# Reading a Helical Surface: A Nanobody Against a DUF2892 Family Protein

The target is a bacterial protein of the DUF2892 family, and the sequence shown may be one domain of it. The binder is a nanobody of 117 residues. Numbering runs sequentially along each chain.

Target: MLHAEDRTSRDRVRHSTAPKVNREIDRQTNSNIRRYANSNEEVINRRIAELDQEWDIERVLEANASTLALTGLLLGLTVNRKWLALPTVVLSFLLQHSLQGWCPPLPLFRRLGVRTRGEIDREKYELKALLEGR

Starting binder: QVQLQESGGGLVQAGGSLRLSCKASGIFLNLYRFTWYRQAPGKERELVALILSDGLTNTVDSVKGRFTISRDNVQNTVYLEMNNLKPEDTAVYYCNAELGNRPLDYWGQGTQVTVSS

A model of the two together, with the target as the first chain:
């Protein structure tokens, strides 16, 4: 039984997020579940597929960090070596996130509603349970 | 350690009522979804009712209007109110708990419900 420990480990982002923001994300997740609760099976399965493709907070952070780091590297090689500061700062933030579950950009993304994989999976599995109950 | 204990089963006349209880220990109810299943002799286990982690409930069509699932977060107990019981409701009833964000489940030992005609 590793599940409580897994959940705590994978919820470092929730631990690092303001409780008010977490509650709003959870409220929206509950609203989505209730919205789809009376839908037919095809609609619910389509929503589940959308949830499987939804970008979690880790993917959003990695994509943004990689994009900015590559941009800074290209500018540092082509325009001015001082642009190499951009990849350095961005990758330092990504390392901080890897170690602590928090980095300076994290609060902005969480306020925009970017969910963790666990939060997305909660919506997914609750919808699957509703389908089984039909 | 997660443990589920069903109670409240027994023998009842057709048209009667029973209230099943599923006492949960080692968990917080609002993190789990709970499902009542039943299994008649020689038949496959079937879902009867569920309650999601946020409290949304659903029952299958065969028992809709007769069975109601609810929970009490203070007593850490999930209930199945069974009204207007019919002989075809005779089965062993099982309580199941699953975490809301993954397919990990726990089962109780079951409680026998027998409805006589």
């Amino acid at each position: 039984m590793l599940h409580a420990e897994d959940r705590t480990s994978r919820d470092r982002v929730r631990h690092s997020t303001a409780p008010k923001v977490n509650r709003e994300i959870d409220r929206q997740t509950n609203s989505n579940i209730r919205r789809y609760a009376n839908s037919n099976e095809e609609v619910i399965n389509r929503r589940i597929a959308e949830l499987d493709q939804e970008w979690d907070i880790e993917r959003v952070l990695e994509a943004n960090a990689s994009t900015l780091a590559l941009t800074g590297l290209l500018l540092g090689l082509t325009v001015n070596r001082k642009w190499l500061a951009l990849p350095t700062v961005v990758l330092s933030f990504l390392l901080q996130h890897s170690l602590q579950g928090w980095c300076p950009p994290l609060p902005l993304f969480r306020r925009l509603g970017v969910r963790t994989r666990g939060e997305i999976d909660r919506e997914k599995y609750e919808l699957k349970a509703l389908l089984e109950g039909r | 350690q997660v443990q589920l204990q069903e109670s409240g089963g027994g023998l009842v006349q057709a048209g009667g009522s029973l209230r099943l209880s599923c006492k949960a220990s080692g968990i917080f109810l609002n993190l789990y979804r709970f499902t009542w299943y039943r299994q008649a002799p020689g038949k496959e286990r079937e879902l009867v009712a569920l309650i999601l982690s946020d409290g949304l409930t659903n029952t299958v069509d065969s028992v809709k209007g007769r069975f109601t699932i609810s929970r009490d977060n203070v007593q850490n107990t999930v209930y199945l109110e069974m009204n207007n019981l019919k002989p075809e409701d005779t089965a062993v009833y099982y309580c199941n708990a699953e975490l809301g964000n993954r397919p990990l489940d726990y089962w109780g030992q079951g409680t026998q419900v027998t409805v006589s005609s």

The starting design lies mainly against helical parts of the target, with its second binding loop, CDR2, supplying most of the contacts. Binder L50 and L52 rest on target A129, L130 and E126, while L56 reaches L130 and R34. Binder D54 forms a salt bridge with target R34 and touches N30. S53 hydrogen-bonds to target R122 and E126, and N58 to the backbone of G133. At the edges, framework L47 covers target E132 and G133, CDR1 residue R33 lies against Y125, and CDR3 places N101 on G118 and R122 and P103 on Y125.

Structures and outcomes alike are computed: each effect comes from comparing the interface scores a structure prediction model gives to two designs, and nothing here has been measured. Each round starts from the current lead, the best design so far, and only a design that scores above it replaces it.

## 1. R33->L

The first substitution, R33->L in CDR1, is inferior by the score, so the starting design remains the current lead. The original arginine lies against target Y125. For the leucine, the model finds no placement it can trust, so its new contacts are unknown. Leucine is shorter and carries no charge, which may leave it less able to cover the tyrosine ring from this position.

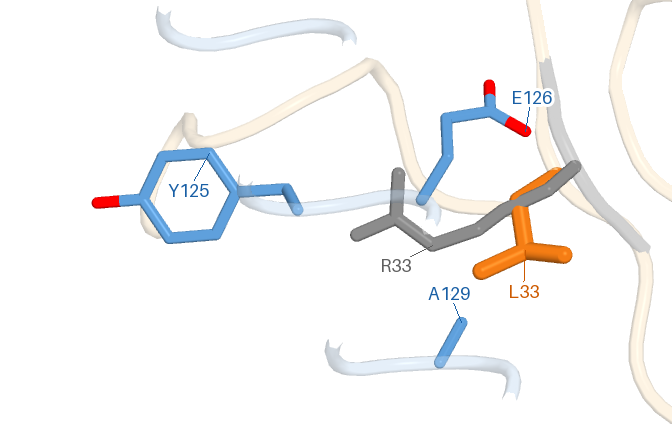
Close-up of R33->L laid onto the earlier design's pose, near target Y125, E126 and A129, with the old side chain gray, the new one orange and the target's residues blue. In every panel, a dashed line is a polar contact in that particular model; the discussion ignores those that don't recur across predictions.

## 2. L50->T, D54->H and G100->W

This round combines L50->T and D54->H in CDR2 with G100->W in CDR3, and predicted affinity is lower than for the current lead, which stays. L50 had covered target A129 and L130, D54 had paired with R34, and G100 had only brushed D121, R122, Y125 and E126. None of the three replacements is placed reliably. Losing a greasy side chain, a negative charge and a very small residue could each hurt, but the round cannot separate them.

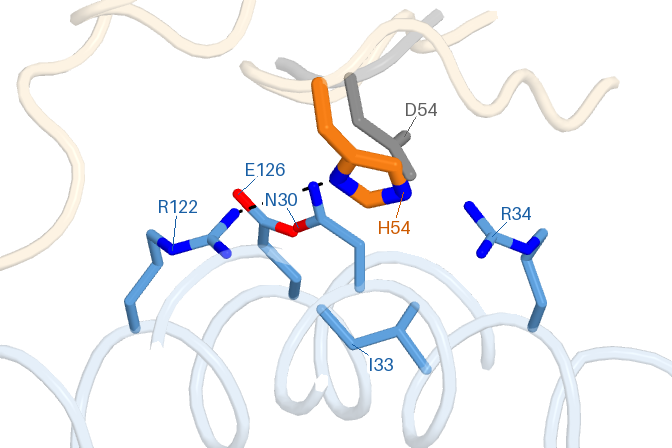
Close-up of D54->H with target N30, I33, R34, R122 and E126.

## 3. L56->F

L56->F, alone in CDR2, scores below the current lead and is not kept. The leucine it replaces touches target R34 and L130. Phenylalanine is also greasy, so polarity is unlikely to be the problem; its larger, flat ring may simply fit less well here. Its own pose is too uncertain to confirm that.

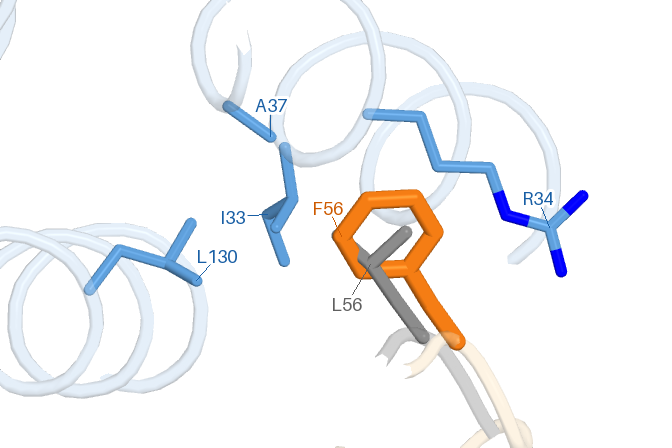
Close-up of L56->F with target I33, R34, A37 and L130.

## 4. N58->K

With N58->K at the far end of CDR2, the design is superior by the score and becomes the current lead. The asparagine had hydrogen-bonded to the backbone of target G133. The lysine gives up that bond and lies against L130 instead. Its long hydrocarbon stem probably suits a greasy neighbor, and here that exchange appears to more than repay the lost bond. K58 is carried forward.

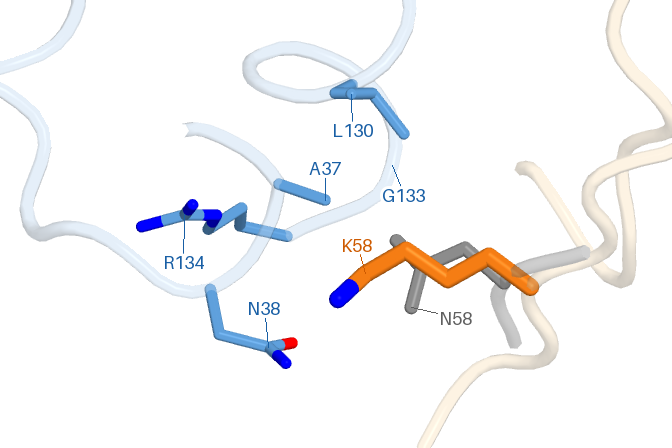
Close-up of N58->K with target A37, N38, L130, G133 and R134.

## 5. E98->R

E98->R, a reversal of charge in CDR3, is predicted to destabilize the complex relative to the K58 design, which remains the current lead. E98 has no steady contact with the target, and R98 is not confidently placed. The contacts therefore do not explain the drop.

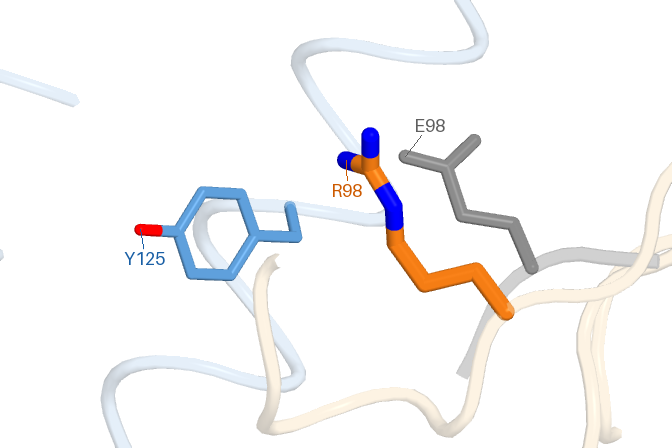
Close-up of E98->R with target Y125.

## 6. R33->S and L56->F

Here R33->S in CDR1 is paired with L56->F in CDR2, and the result is far inferior by the score; the current lead holds. In that lead, R33 spans target Y125, E126 and A129, while L56 lies on R34. Serine is much too short to replace arginine's reach, which may account for part of the loss. Neither new side chain has a dependable pose, and the shares of blame cannot be divided.

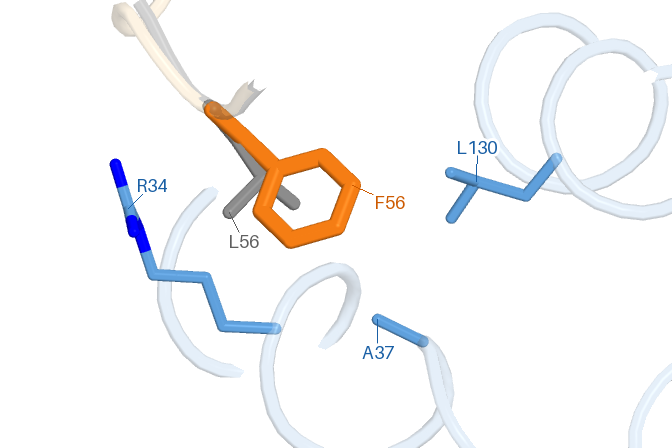
Close-up of L56->F laid onto the earlier design's pose, with target R34, A37 and L130.

## 7. D54->P, L56->R and G100->L

Three substitutions arrive together, D54->P and L56->R in CDR2 and G100->L in CDR3, and they score far below the current lead, which is unchanged. D54 had offered target R34 an opposite charge, though it also sat near the like-charged E126. L56 had rested on R34, and G100 had made only loose contacts. Removing a negative charge while adding a positive one close to R34 is a likely source of repulsion, but the new side chains are not reliably placed and G100->L may contribute too.

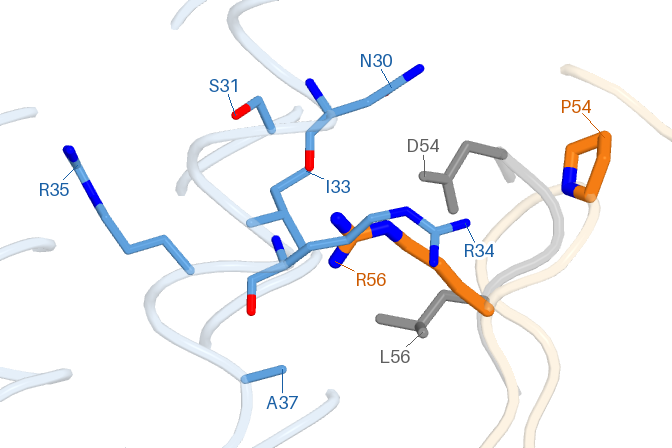
Close-up of D54->P and L56->R laid onto the earlier design's pose, with target N30, S31, I33, R34, R35 and A37.

## 8. R33->L, E98->R and N101->E

This round joins R33->L in CDR1 to E98->R and N101->E in CDR3. Predicted affinity is higher, and all three enter the current lead alongside K58. L33 keeps the arginine's contacts with target E126 and A129 but drops Y125. R98, where the glutamate had no steady partner, now forms a salt bridge with E132. E101 touches the same residues as N101 did, G118 and R122.

The new pairing of opposite charges is a plausible gain. Yet R33->L and E98->R each scored worse alone in earlier leads, so the benefit may depend on the combination, and no single substitution can claim it.

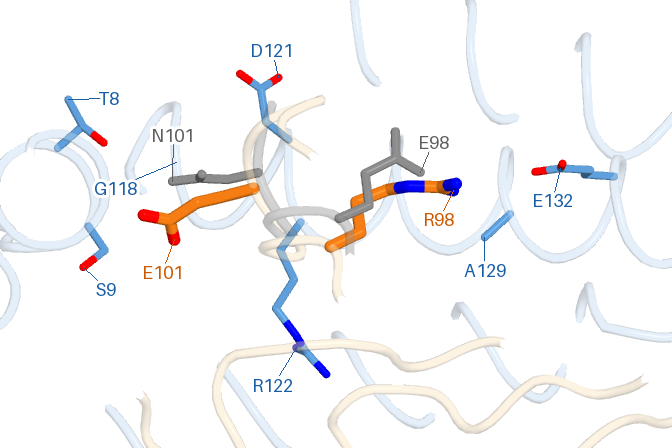
Close-up of N101->E and E98->R with target T8, S9, G118, D121, R122, A129 and E132.

## 9. D54->G

D54->G in CDR2 leaves the score essentially level with the current lead, so D54 stays. Glycine has no side chain to maintain the salt bridge with target R34 or the contact with N30. Elsewhere, the backbone of S53 gains a hydrogen bond to E126 and L56 reaches L130, although framework Y37 loses its contact with E132. These small gains may offset the lost charge pairing.

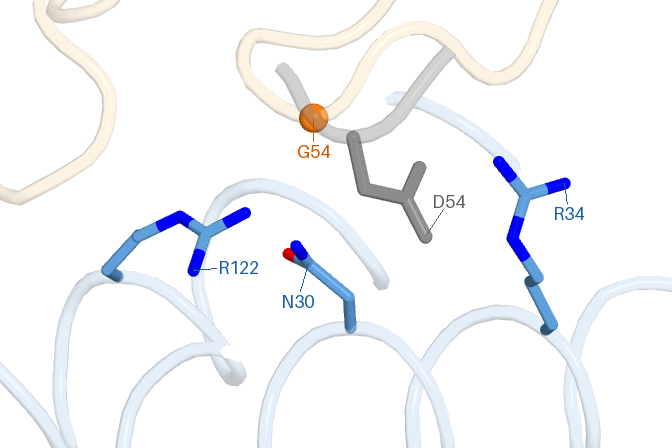
Close-up of D54->G with target N30, R34 and R122.

## 10. R98->I, L99->I and Y106->F

Three CDR3 substitutions, R98->I, L99->I and Y106->F, are predicted to destabilize the complex, and the current lead stands. Isoleucine cannot form the salt bridge that R98 makes with target E132, and it only grazes Y125; that lost charge pairing is a reasonable suspect. L99 and Y106 have no steady contact before or after.

The binder also shifts. Y32 now meets R122, L50 meets A129 and L104 meets D121, while L33 leaves A129, S53 loses its bond to E126 and D54 leaves N30. With so much moving, the cause stays shared.

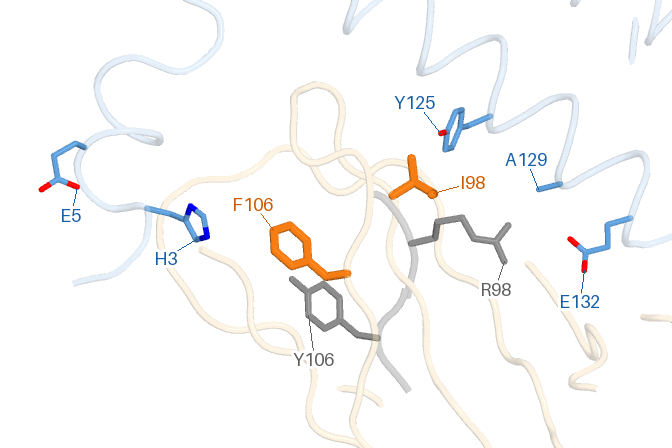
Close-up of R98->I and Y106->F with target H3, E5, Y125, A129 and E132.

## 11. Y106->V

Y106->V, tested alone in CDR3, makes next to no difference to the score, and Y106 is retained. Neither the tyrosine nor the valine holds a steady contact with the target. That fits a position with little direct role in the interface.

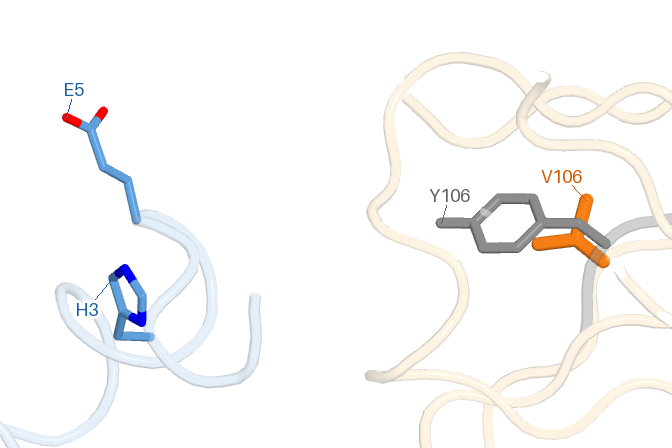
Close-up of Y106->V with target H3 and E5.

## 12. S53->H, D54->Y and E101->Y

S53->H and D54->Y in CDR2, together with E101->Y in CDR3, give a design far inferior by the score, and the current lead survives. S53 had hydrogen-bonded to target R122 and E126, D54 had paired with R34, and E101 had rested on G118 and R122. The substitutions remove two negative charges from a region containing target arginines and add three bulkier rings, so lost attraction and crowding are both possible. The model places none of the new side chains with confidence.

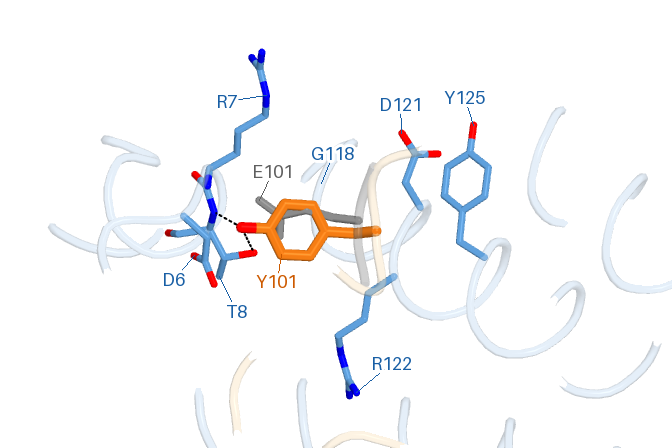
Close-up of E101->Y with target D6, R7, T8, G118, D121, R122 and Y125.

## 13. L29->G and G100->S

L29->G in CDR1 and G100->S in CDR3 together score above the current lead, and both are carried forward. L29 had no steady contact, and G29 only skims target R10. At position 100 the change is clearer: glycine merely brushed its neighbors, whereas S100 lies against E126 and hydrogen-bonds to it. A small polar group beside a charged one is a sensible match. Still, the pose shifts and the two substitutions were not tested apart, so the credit remains joint.

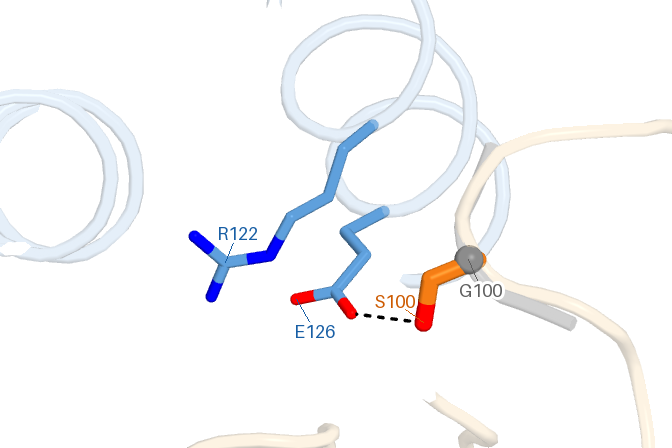
Close-up of G100->S with target R122 and E126.

## 14. I27->P, L31->F and R98->T

I27->P and L31->F in CDR1 come with R98->T in CDR3, and the complex is predicted to be far less stable than the current lead, which remains. I27 had only grazed target H3, L31 had lain on R122, and R98 had bridged to E132; all three replacements lack steady contacts. Threonine is uncharged and short, so losing the salt bridge probably matters.

The pose moves as well. Y32 gains R122 and D54 draws away from like-charged E126, but L33 and S100 lose their contacts with E126.

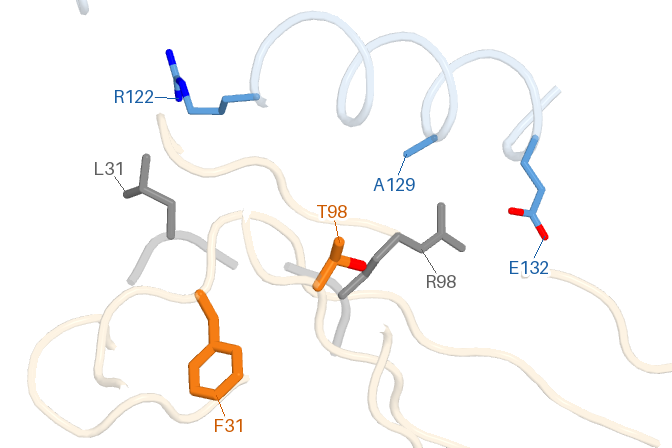
Close-up of L31->F and R98->T with target R122, A129 and E132.

## 15. L52->K and D54->E

L52->K and D54->E, both in CDR2, score far below the current lead and are not adopted. L52 covers target E126 and L130, while D54 pairs with R34 and touches N30. Lysine might attract E126, but it puts a charge where leucine had met greasy L130. Glutamate keeps the negative charge of D54 on a longer side chain, so charge alone does not guarantee a fit. Neither residue is confidently placed, and their effects cannot be separated.

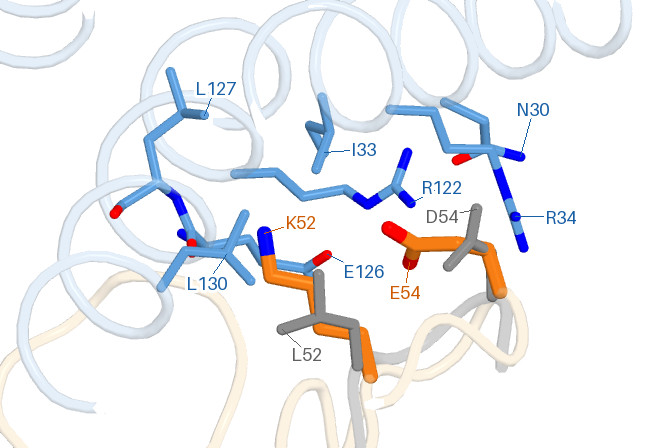
Close-up of D54->E and L52->K laid onto the earlier design's pose, with target N30, I33, R34, R122, E126, L127 and L130.

## The final design

The best design overall is the lead from round 13, carrying L29->G, R33->L, N58->K, E98->R, G100->S and N101->E. It scores far above the starting design, though confidence in its modelled interface is only moderate.

Final binder: QVQLQESGGGLVQAGGSLRLSCKASGIFGNLYLFTWYRQAPGKERELVALILSDGLTKTVDSVKGRFTISRDNVQNTVYLEMNNLKPEDTAVYYCNARLSERPLDYWGQGTQVTVSS

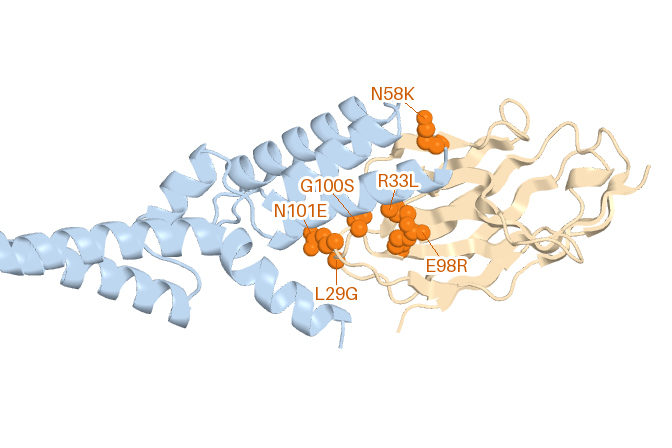
The whole final complex, with the target pale blue, the binder pale orange and the side chains that differ from the start shown as orange spheres.

## What this target wants from a binder

The predictions favor a greasy CDR2 center flanked by well-placed polar and charged groups. L50 and L52 meet target L130, with L52 also touching E126, and groups of changes that made either one polar or charged scored worse. At position 56, leucine is the safest choice: phenylalanine failed alone, and both phenylalanine and arginine appeared in failing groups. K58 has the clearest support, having improved the score by itself; in the final model it touches L130 and hydrogen-bonds to N38, despite the like charge of nearby R134.

Around these, charge should match its surroundings. R98 pairs with target E132, and groups that removed it lost ground, yet it helped only in company. E101 beside R122 and L33 against E126 and A129 arrived in that same successful group, so their separate worth is unknown. S53 and S100 suggest that small polar residues suit the area around E126, while larger replacements there appeared only in losing groups.

D54 calls for more caution. Its salt bridge with R34 looks useful, but glycine alone scored about the same, so the acid is not shown to be essential. Histidine, proline, tyrosine and glutamate all failed there, always alongside other changes. Y106 seems tolerant, at least of valine. The main things to avoid are bulk in close-fitting spots, positive charge near R34, and charge set against L130 without a greasy stem to cover it.